Researcher: The target is an HNH domain-containing protein from Betaproteobacteria: MTTSLSRLRSVAFTRQSGRCFYCNVPMWQRDPAELIKKHKITVGQAKRLQCTGEHLQARCAGGATLQTNIVAACLYCNGTRHKSKRPLSPDKYKERIRRLMNAQRWHERWVFKHGLFK

The starting antibody Fv, numbered sequentially along each chain: VH: QVQLVQSGAEVKETGESLNISCKVSGNSFTNYYISWVRQMPGNGLEWMGRIDPFNGNTNYRPSFQGHVTISADKSTSTAYLQWRSLKASDTAMYYCARKIFTVSESSDSIEADVIWGQGTMVTVSS VL: EIVMTQSPLTLPVTPGAPASISCRSSQSLLNSDGVNFLDWYLQKPGQSPQLLIYLASNRASGVPDRFSGSGSGTDFTLKISRVEAEDVGVYYCMQFIKGIDFGQGTRLEIK

Modelled complex:
């Protein structure tokens, strides 16, 4: 992870009010303590909600990738998207995740029980 | 390539409703926040609020909360700014804007791109 | 809300001379990762605003290298090494760490 990628992830996190681009669940960047205390979750549960940088479709020129737009996504959403050999586009993935979250699926029950999703 | 095209100038009277628009050309309307910015005659820029076009979530400057409504229509790639009852003090130029950041992996550099609409002049007479 | 204070509010400059604009915020714009959430915009007469500097010190695409931004935390500076006629307009700093607030603007004039 480069310094610019880390900085841009931080910019995205701040602009998103600390919420995941895909599932809208609150995240943490360096210290989960505030999140743990506020929502009364465990350290293990909080690890799933660590902020990561997610690359949206890159802008290309002449067949070379010149720049990548970074959004902030929780570890679970980002990691799960990249398990597939042919992952959904960010738009379609976001749509799928929001539909599942509205049905209280995608994340484990404790996410909904502790009021992390609205 | 991407453009934000706003609806035309409006001349209204106090108490009337108004809905002005900001159409985003190009791709990925739902991936980026759209902000609205007011500029009263002879004055500076004032952020009013923003919307996430994917889910309709908004954030307002407290002074505009309850006075205007920001919304978006995904099917037409259009954001809106709406008043239920205009005041003379709503006379201003209104801009929409979109800001994105990108990173070049090869050069470890950050780029920013901010695109502003052309502005919509709203004149409200008593 | 963060109060953004610019000085001077009007800046007459001889063509070719340097110019400097100050922006001070009522709260730090530096986040815990060392990123300053501060932009500079220029609004030329009759035009929409345009981005000049982002994240305190980075020039936007197409912005001449005579423009530079510096500062951190609560104190920021925009410098123009050699003012040209096309630089006339109103310069705004803008914070975006918590909501968005603009400075009151600095009108740059050629004298």

Modeller: All structures and binding effects here are computed, and none has been tested experimentally.

Researcher: Round one puts tyrosine in place of H:Asn31, proline in place of H:Val103 and alanine in place of H:Ser104 (H: and L: mark antibody chains; target residues go unprefixed). H:Asn31 hydrogen-bonds to Asp91, H:Val103 rests against Leu8 and Ile70 and pairs backbones with Thr68, and H:Ser104 grazes Gln67. What happens to affinity?

Modeller: Predicted affinity falls sharply, and no reliable pose emerges. Proline lacks an amide hydrogen and may disrupt the backbone pairing.

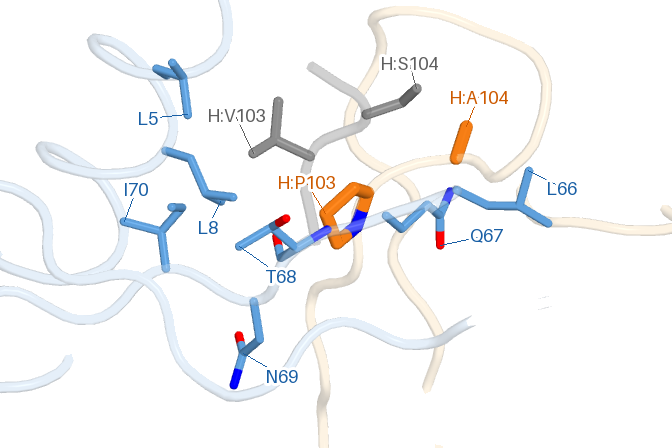
Proline at H:103 and alanine at H:104, overlaid on the baseline pose near Thr68, with old side chains gray, new ones orange and target residues blue. Throughout, dashed lines are the polar contacts of just the one model drawn; only those that persist from model to model count as bonds in the text.

Researcher: Is it favourable to put valine in place of H:Phe101, methionine in place of H:Val103 and serine in place of H:Glu111? The phenylalanine touches Leu8, Val11 and Arg15; the glutamate skims Gln67.

Modeller: No, it is predicted to be strongly unfavourable. The placement becomes uncertain, perhaps because two hydrophobic contacts are reshaped together.

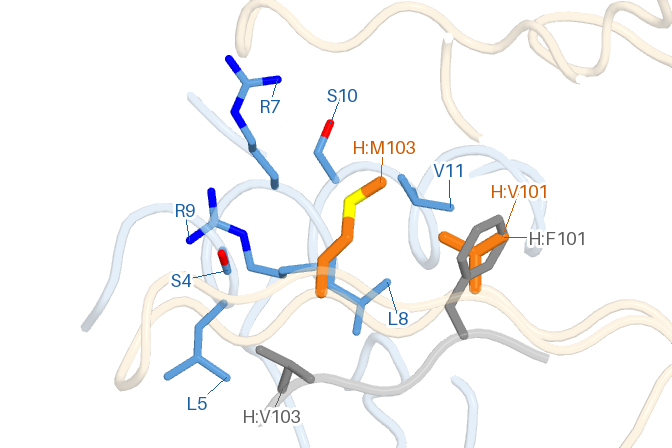
Valine at H:101 and methionine at H:103, overlaid on the baseline pose near Leu8 and Val11.

Researcher: Next come asparagine in place of H:Tyr32, tyrosine in place of H:Asp108 and serine in place of L:Asp33. The originals hydrogen-bond to Asn69, Ser4 and Ser10 respectively, and L:Asp33 salt-bridges Arg30. Is this a better binder?

Modeller: No, a far worse one by prediction, without a dependable pose. Losing polar partners, including the salt bridge, may be responsible.

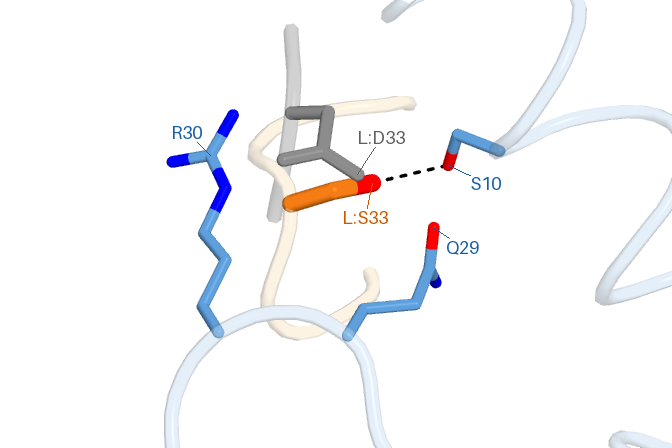
Serine in place of L:Asp33, near Ser10 and Arg30.

Researcher: How does affinity respond to aspartate in place of H:Phe54, phenylalanine in place of H:Thr102 and tyrosine in place of L:Phe37? H:Phe54 lies against Lys94, Glu95 and Arg98, H:Thr102 hydrogen-bonds to Gln67, and L:Phe37 meets Val11 and Thr14.

Modeller: Computed affinity drops steeply, leaving no trustworthy pose. Aspartate probably cannot replace a ring lying along those long side chains, though any of the mutations could contribute.

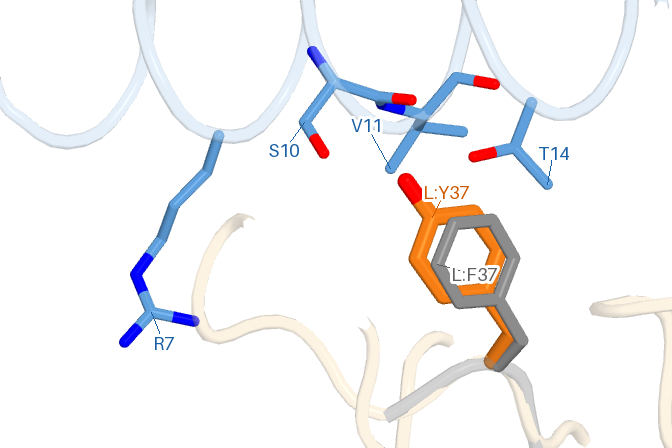
Tyrosine at L:37, overlaid on the baseline pose near Val11 and Thr14.

Researcher: Are tryptophan in place of H:Tyr33, alanine in place of H:Ser104 and tyrosine in place of H:Glu111 favourable? H:Tyr33 only brushes Arg15 and Gln16, and the others Gln67.

Modeller: Yes, the prediction is favourable, and this becomes the baseline. H:Tyr111 settles against Gln67 and H:Thr30 gains a hydrogen bond to Asp91, while the tryptophan finds no steady partner. The added contacts plausibly help.

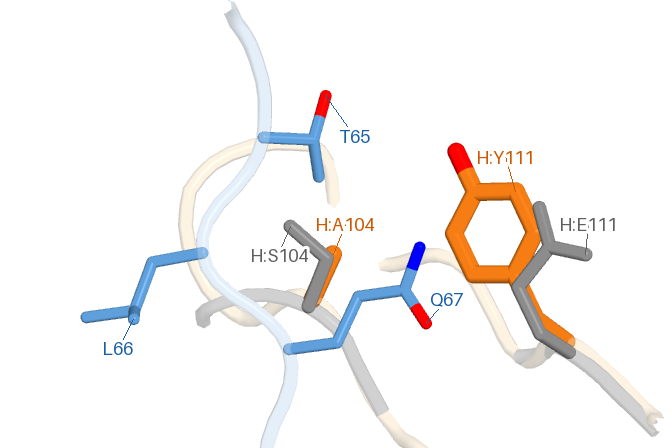
Alanine at H:104 and tyrosine at H:111, near Leu66 and Gln67.

Researcher: Do isoleucine in place of H:Tyr32, arginine in place of H:Ala104 and glutamine in place of H:Ser109 make a better binder? The tyrosine leans on Asn69, the alanine grazes Thr65, and the serine skims Ser4.

Modeller: Yes, as modelled, and all are carried forward. H:Ile32 gives up Asn69, but H:Arg104 rests on Thr65, the H:Gln109 backbone bonds to Ser4, and H:Asn31 meets Phe21. These gains apparently outweigh the losses.

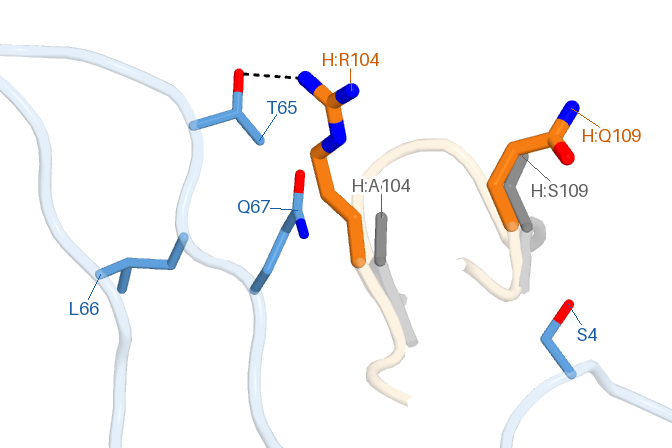
Arginine at H:104 and glutamine at H:109, near Thr65 and Ser4.

Researcher: What happens with phenylalanine in place of H:Asn55, aspartate in place of H:Lys99 and asparagine in place of H:Gln109? H:Asn55 scarcely reaches Arg98; the other two make backbone hydrogen bonds to Arg15 and Ser4 respectively.

Modeller: Predicted affinity rises, giving a new baseline. The pose shifts and both bonds disappear, but H:Phe55 nestles against Cys23, Asn24, Lys94 and Arg98. Burying that ring probably helps, as may new hydrogen bonds to Arg15, Ser17 and Asn24.

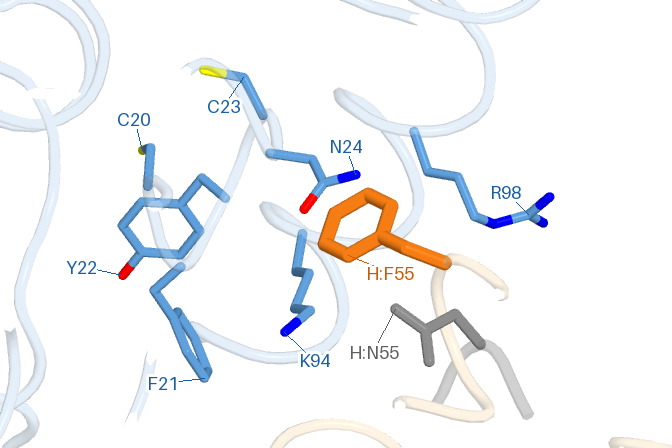
Phenylalanine in place of H:Asn55, near Cys23, Asn24 and Arg98.

Researcher: Are tryptophan in place of H:Ile100, serine in place of H:Tyr111 and glutamine in place of L:Ser32 favourable? Both heavy-chain residues now graze Arg15, while L:Ser32 hydrogen-bonds to Arg30.

Modeller: No, they are computed to be very unfavourable. Glutamine keeps the Arg30 bond, tryptophan still grazes Arg15, and serine loses only a marginal contact. The contacts do not explain the drop.

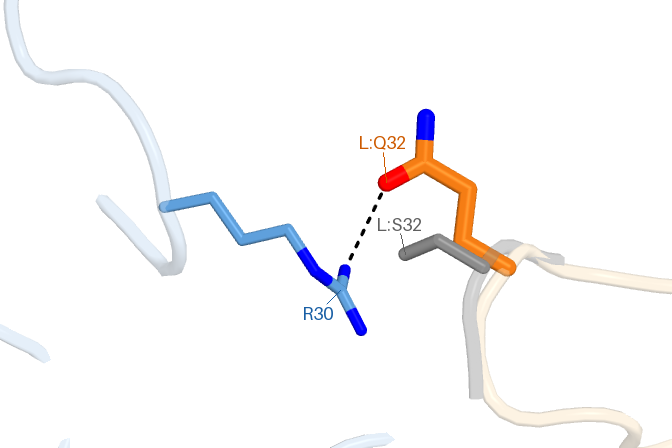
Glutamine in place of L:Ser32, beside Arg30.

Researcher: Does the binder improve with leucine in place of H:Phe55, isoleucine in place of H:Val103 and proline in place of H:Ile110? The ring covers its Cys23 patch, H:Val103 contacts Leu8, Val11, Ala12 and Ile70, and H:Ile110 touches Leu8.

Modeller: No, expected binding is much worse. Leucine loses Cys23 and Asn24, isoleucine keeps the backbone bond to Ile70 but not the packing against it, and proline leaves Leu8. The thinner packing is a likely cause.

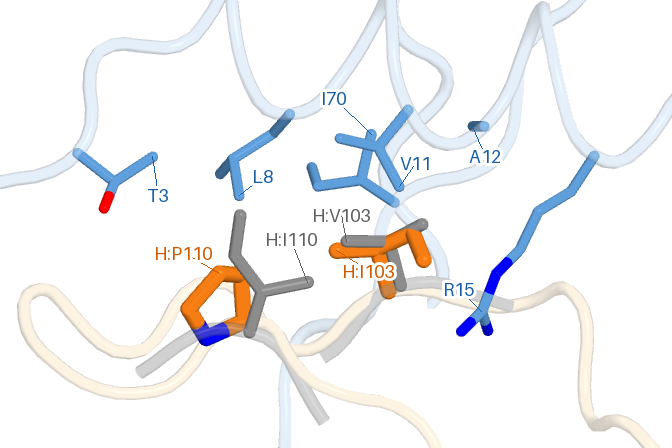
Isoleucine at H:103 and proline at H:110, near Leu8 and Ile70.

Researcher: Where does affinity go with valine in place of H:Phe55, methionine in place of H:Thr102 and lysine in place of L:Gly34? Besides that same ring, this replaces a threonine against Asn69 and a glycine skimming Arg7.

Modeller: Modelled affinity falls. In a shifted pose, methionine adds Gln67, lysine has no steady partner, and valine misses Cys23 and Asn24, probably because it is too short.

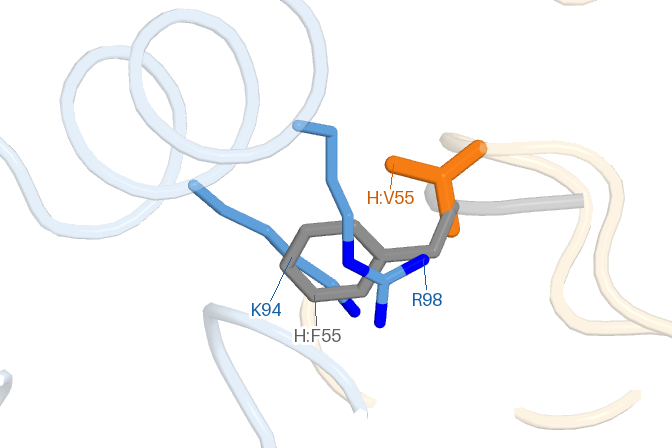
Valine at H:55 near Lys94 and Arg98, with the baseline overlaid on the new pose.

Researcher: Are tyrosine in place of H:Trp33, tyrosine in place of H:Phe55 and glutamate in place of H:Tyr111 favourable? H:Trp33 bonds to the Arg15 backbone, H:Phe55 occupies its patch, and H:Tyr111 brushes Arg15.

Modeller: They are predicted to be neutral, so the baseline stays. H:Tyr55 retains Cys23 and Asn24, reaches Phe117 and bonds to the Tyr22 backbone. H:Tyr33 bonds to Gln16 and Ser17, and H:Glu111 to Gln67. The cost of shedding water may offset these bonds.

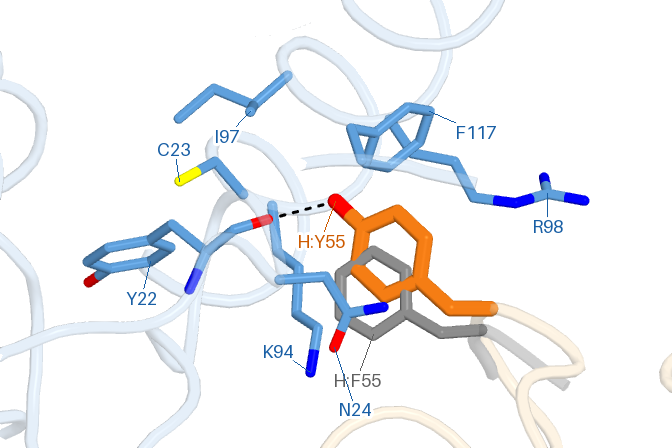
Tyrosine in place of H:Phe55, near Tyr22, Asn24 and Phe117.

Researcher: From the same baseline contacts, do tyrosine in place of H:Trp33 and glutamate in place of H:Tyr111 make a better binder alongside asparagine in place of H:Phe55?

Modeller: No, a far worse one in the prediction. The pose moves, and H:Asn55 keeps only Arg98. Only H:55 differs from the previous round, which points to the value of its ring.

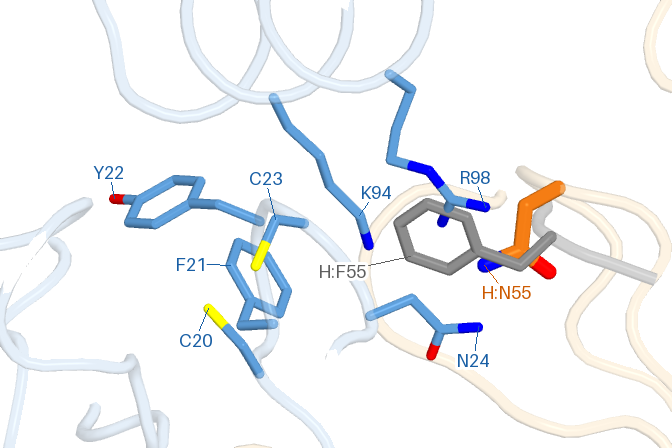
Asparagine in place of H:Phe55, near Cys23, Asn24 and Arg98.

Researcher: What do tyrosine in place of H:Ser28, phenylalanine in place of H:Thr30 and phenylalanine in place of L:Leu55 do to affinity? The serine grazes Asp91, the threonine bonds to Asp91 and Lys94, and the leucine touches Val11.

Modeller: Computed affinity holds steady, and the baseline stands. H:Phe30 trades the Asp91 bond for contact with Phe21, L:Phe55 keeps Val11, and H:Tyr28 has no lasting contact. Gains and losses seem to balance.

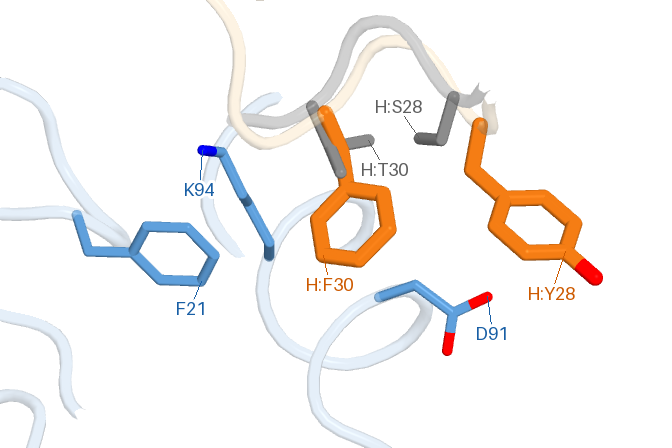
Tyrosine at H:28 and phenylalanine at H:30, near Phe21 and Asp91.

Researcher: Are leucine in place of H:Ile100, isoleucine in place of H:Thr102 and proline in place of L:Asn31 favourable? The originals respectively brush Arg15, lean on Asn69 and hydrogen-bond to Ser10.

Modeller: No, the prediction is highly unfavourable, with no credible pose. Proline cannot reproduce asparagine's side-chain hydrogen bonding and may distort the loop, though its effect is not isolated.

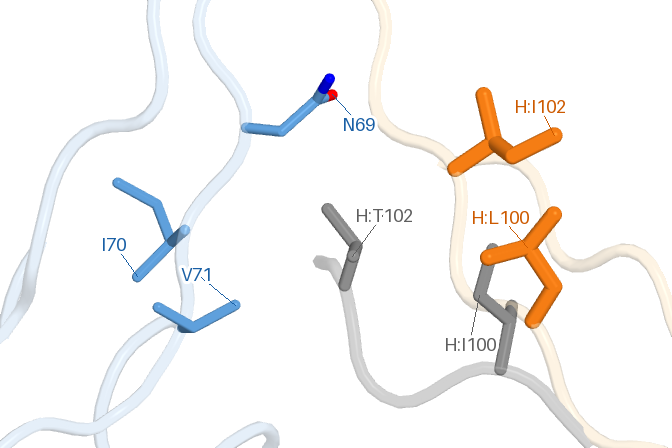
Leucine at H:100 and isoleucine at H:102, overlaid on the baseline pose near Asn69.

Researcher: Do tryptophan in place of H:Arg50, leucine in place of H:Phe54 and valine in place of L:Ile97 improve the binder? The arginine bonds to Ser17, the phenylalanine spans Lys94, Glu95 and Arg98, and the isoleucine skims Thr14.

Modeller: No, modelled binding is far worse. Tryptophan loses the Ser17 bond, leucine holds only Lys94, and valine changes little. Both losses plausibly matter.

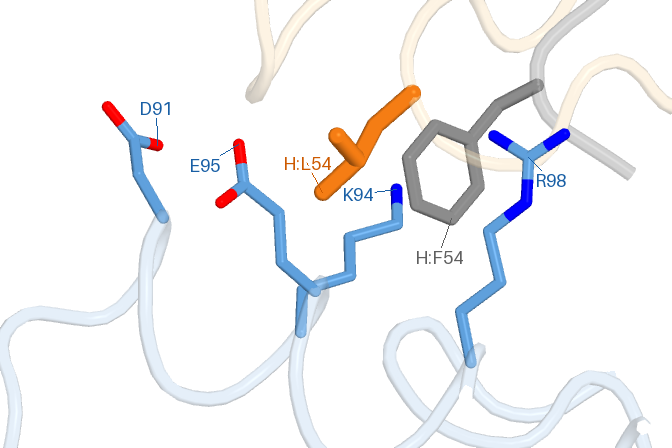
Leucine in place of H:Phe54, near Lys94, Glu95 and Arg98.

Researcher: What happens with tryptophan in place of H:Phe55, tyrosine in place of H:Val103 and arginine in place of H:Glu105? H:Phe55 covers Cys23 and Asn24; the others touch Leu8 and pair backbones with Ile70 and Thr68 respectively.

Modeller: Predicted affinity is about unchanged. Tryptophan keeps Cys23 and Asn24 and bonds to the Phe21 backbone. Arginine merely grazes Leu66, but tyrosine takes over the Thr68 pairing, which may compensate.

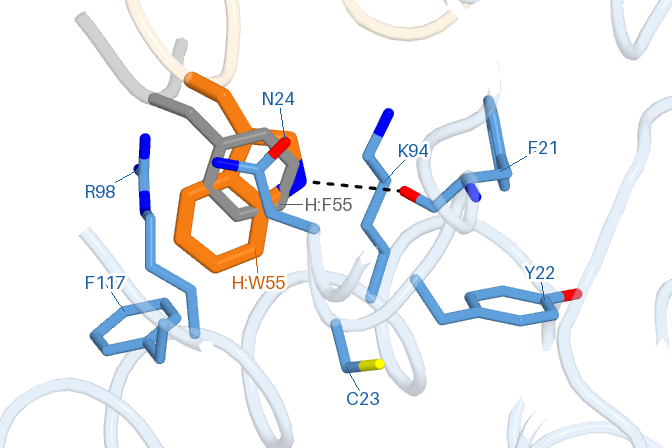
Tryptophan in place of H:Phe55, near Phe21, Cys23 and Phe117.

Researcher: Which design is best overall?

Modeller: The round-seven design, predicted to bind far better than the start: VH: QVQLVQSGAEVKETGESLNISCKVSGNSFTNIWISWVRQMPGNGLEWMGRIDPFFGNTNYRPSFQGHVTISADKSTSTAYLQWRSLKASDTAMYYCARDIFTVRESSDNIYADVIWGQGTMVTVSS VL: EIVMTQSPLTLPVTPGAPASISCRSSQSLLNSDGVNFLDWYLQKPGQSPQLLIYLASNRASGVPDRFSGSGSGTDFTLKISRVEAEDVGVYYCMQFIKGIDFGQGTRLEIK

It carries H:Ile32, H:Trp33, H:Phe55, H:Asp99, H:Arg104, H:Asn109 and H:Tyr111.

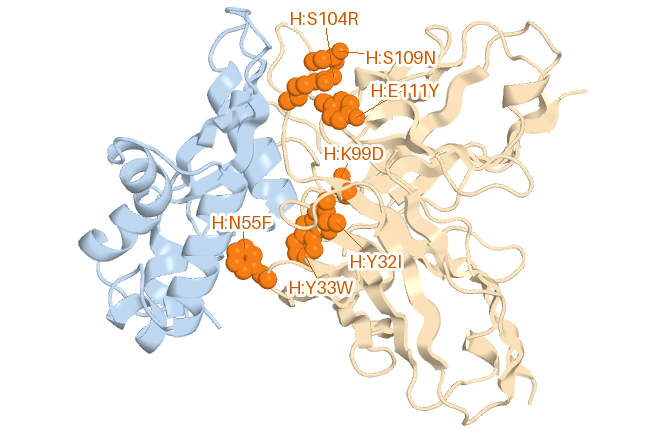
The final complex, with the target pale blue, the binder pale orange and mutated side chains as orange spheres.

Researcher: What does this target want from a binder?

Modeller: The predictions most clearly favour an aromatic ring at H:55, against Cys23 and Asn24. Phenylalanine, tyrosine and tryptophan all appear to serve, whereas variants swapping the ring for leucine, valine or asparagine fare worse.

Other preferences are less certain because the mutations come in groups. The predictions favour phenylalanine at H:54 along the Lys94 helix, arginine at H:50 for Ser17, and hydrophobic contact with Leu8 from H:Val103 and H:Ile110, supported by backbone pairing with Thr68 and Ile70. On the light chain, they favour polar L:Asn31 at Ser10, acidic L:Asp33 opposite Arg30, and nonpolar side chains around Val11. They argue against proline at H:103, H:110 or L:31, and against larger hydrophobic replacements for H:Thr102.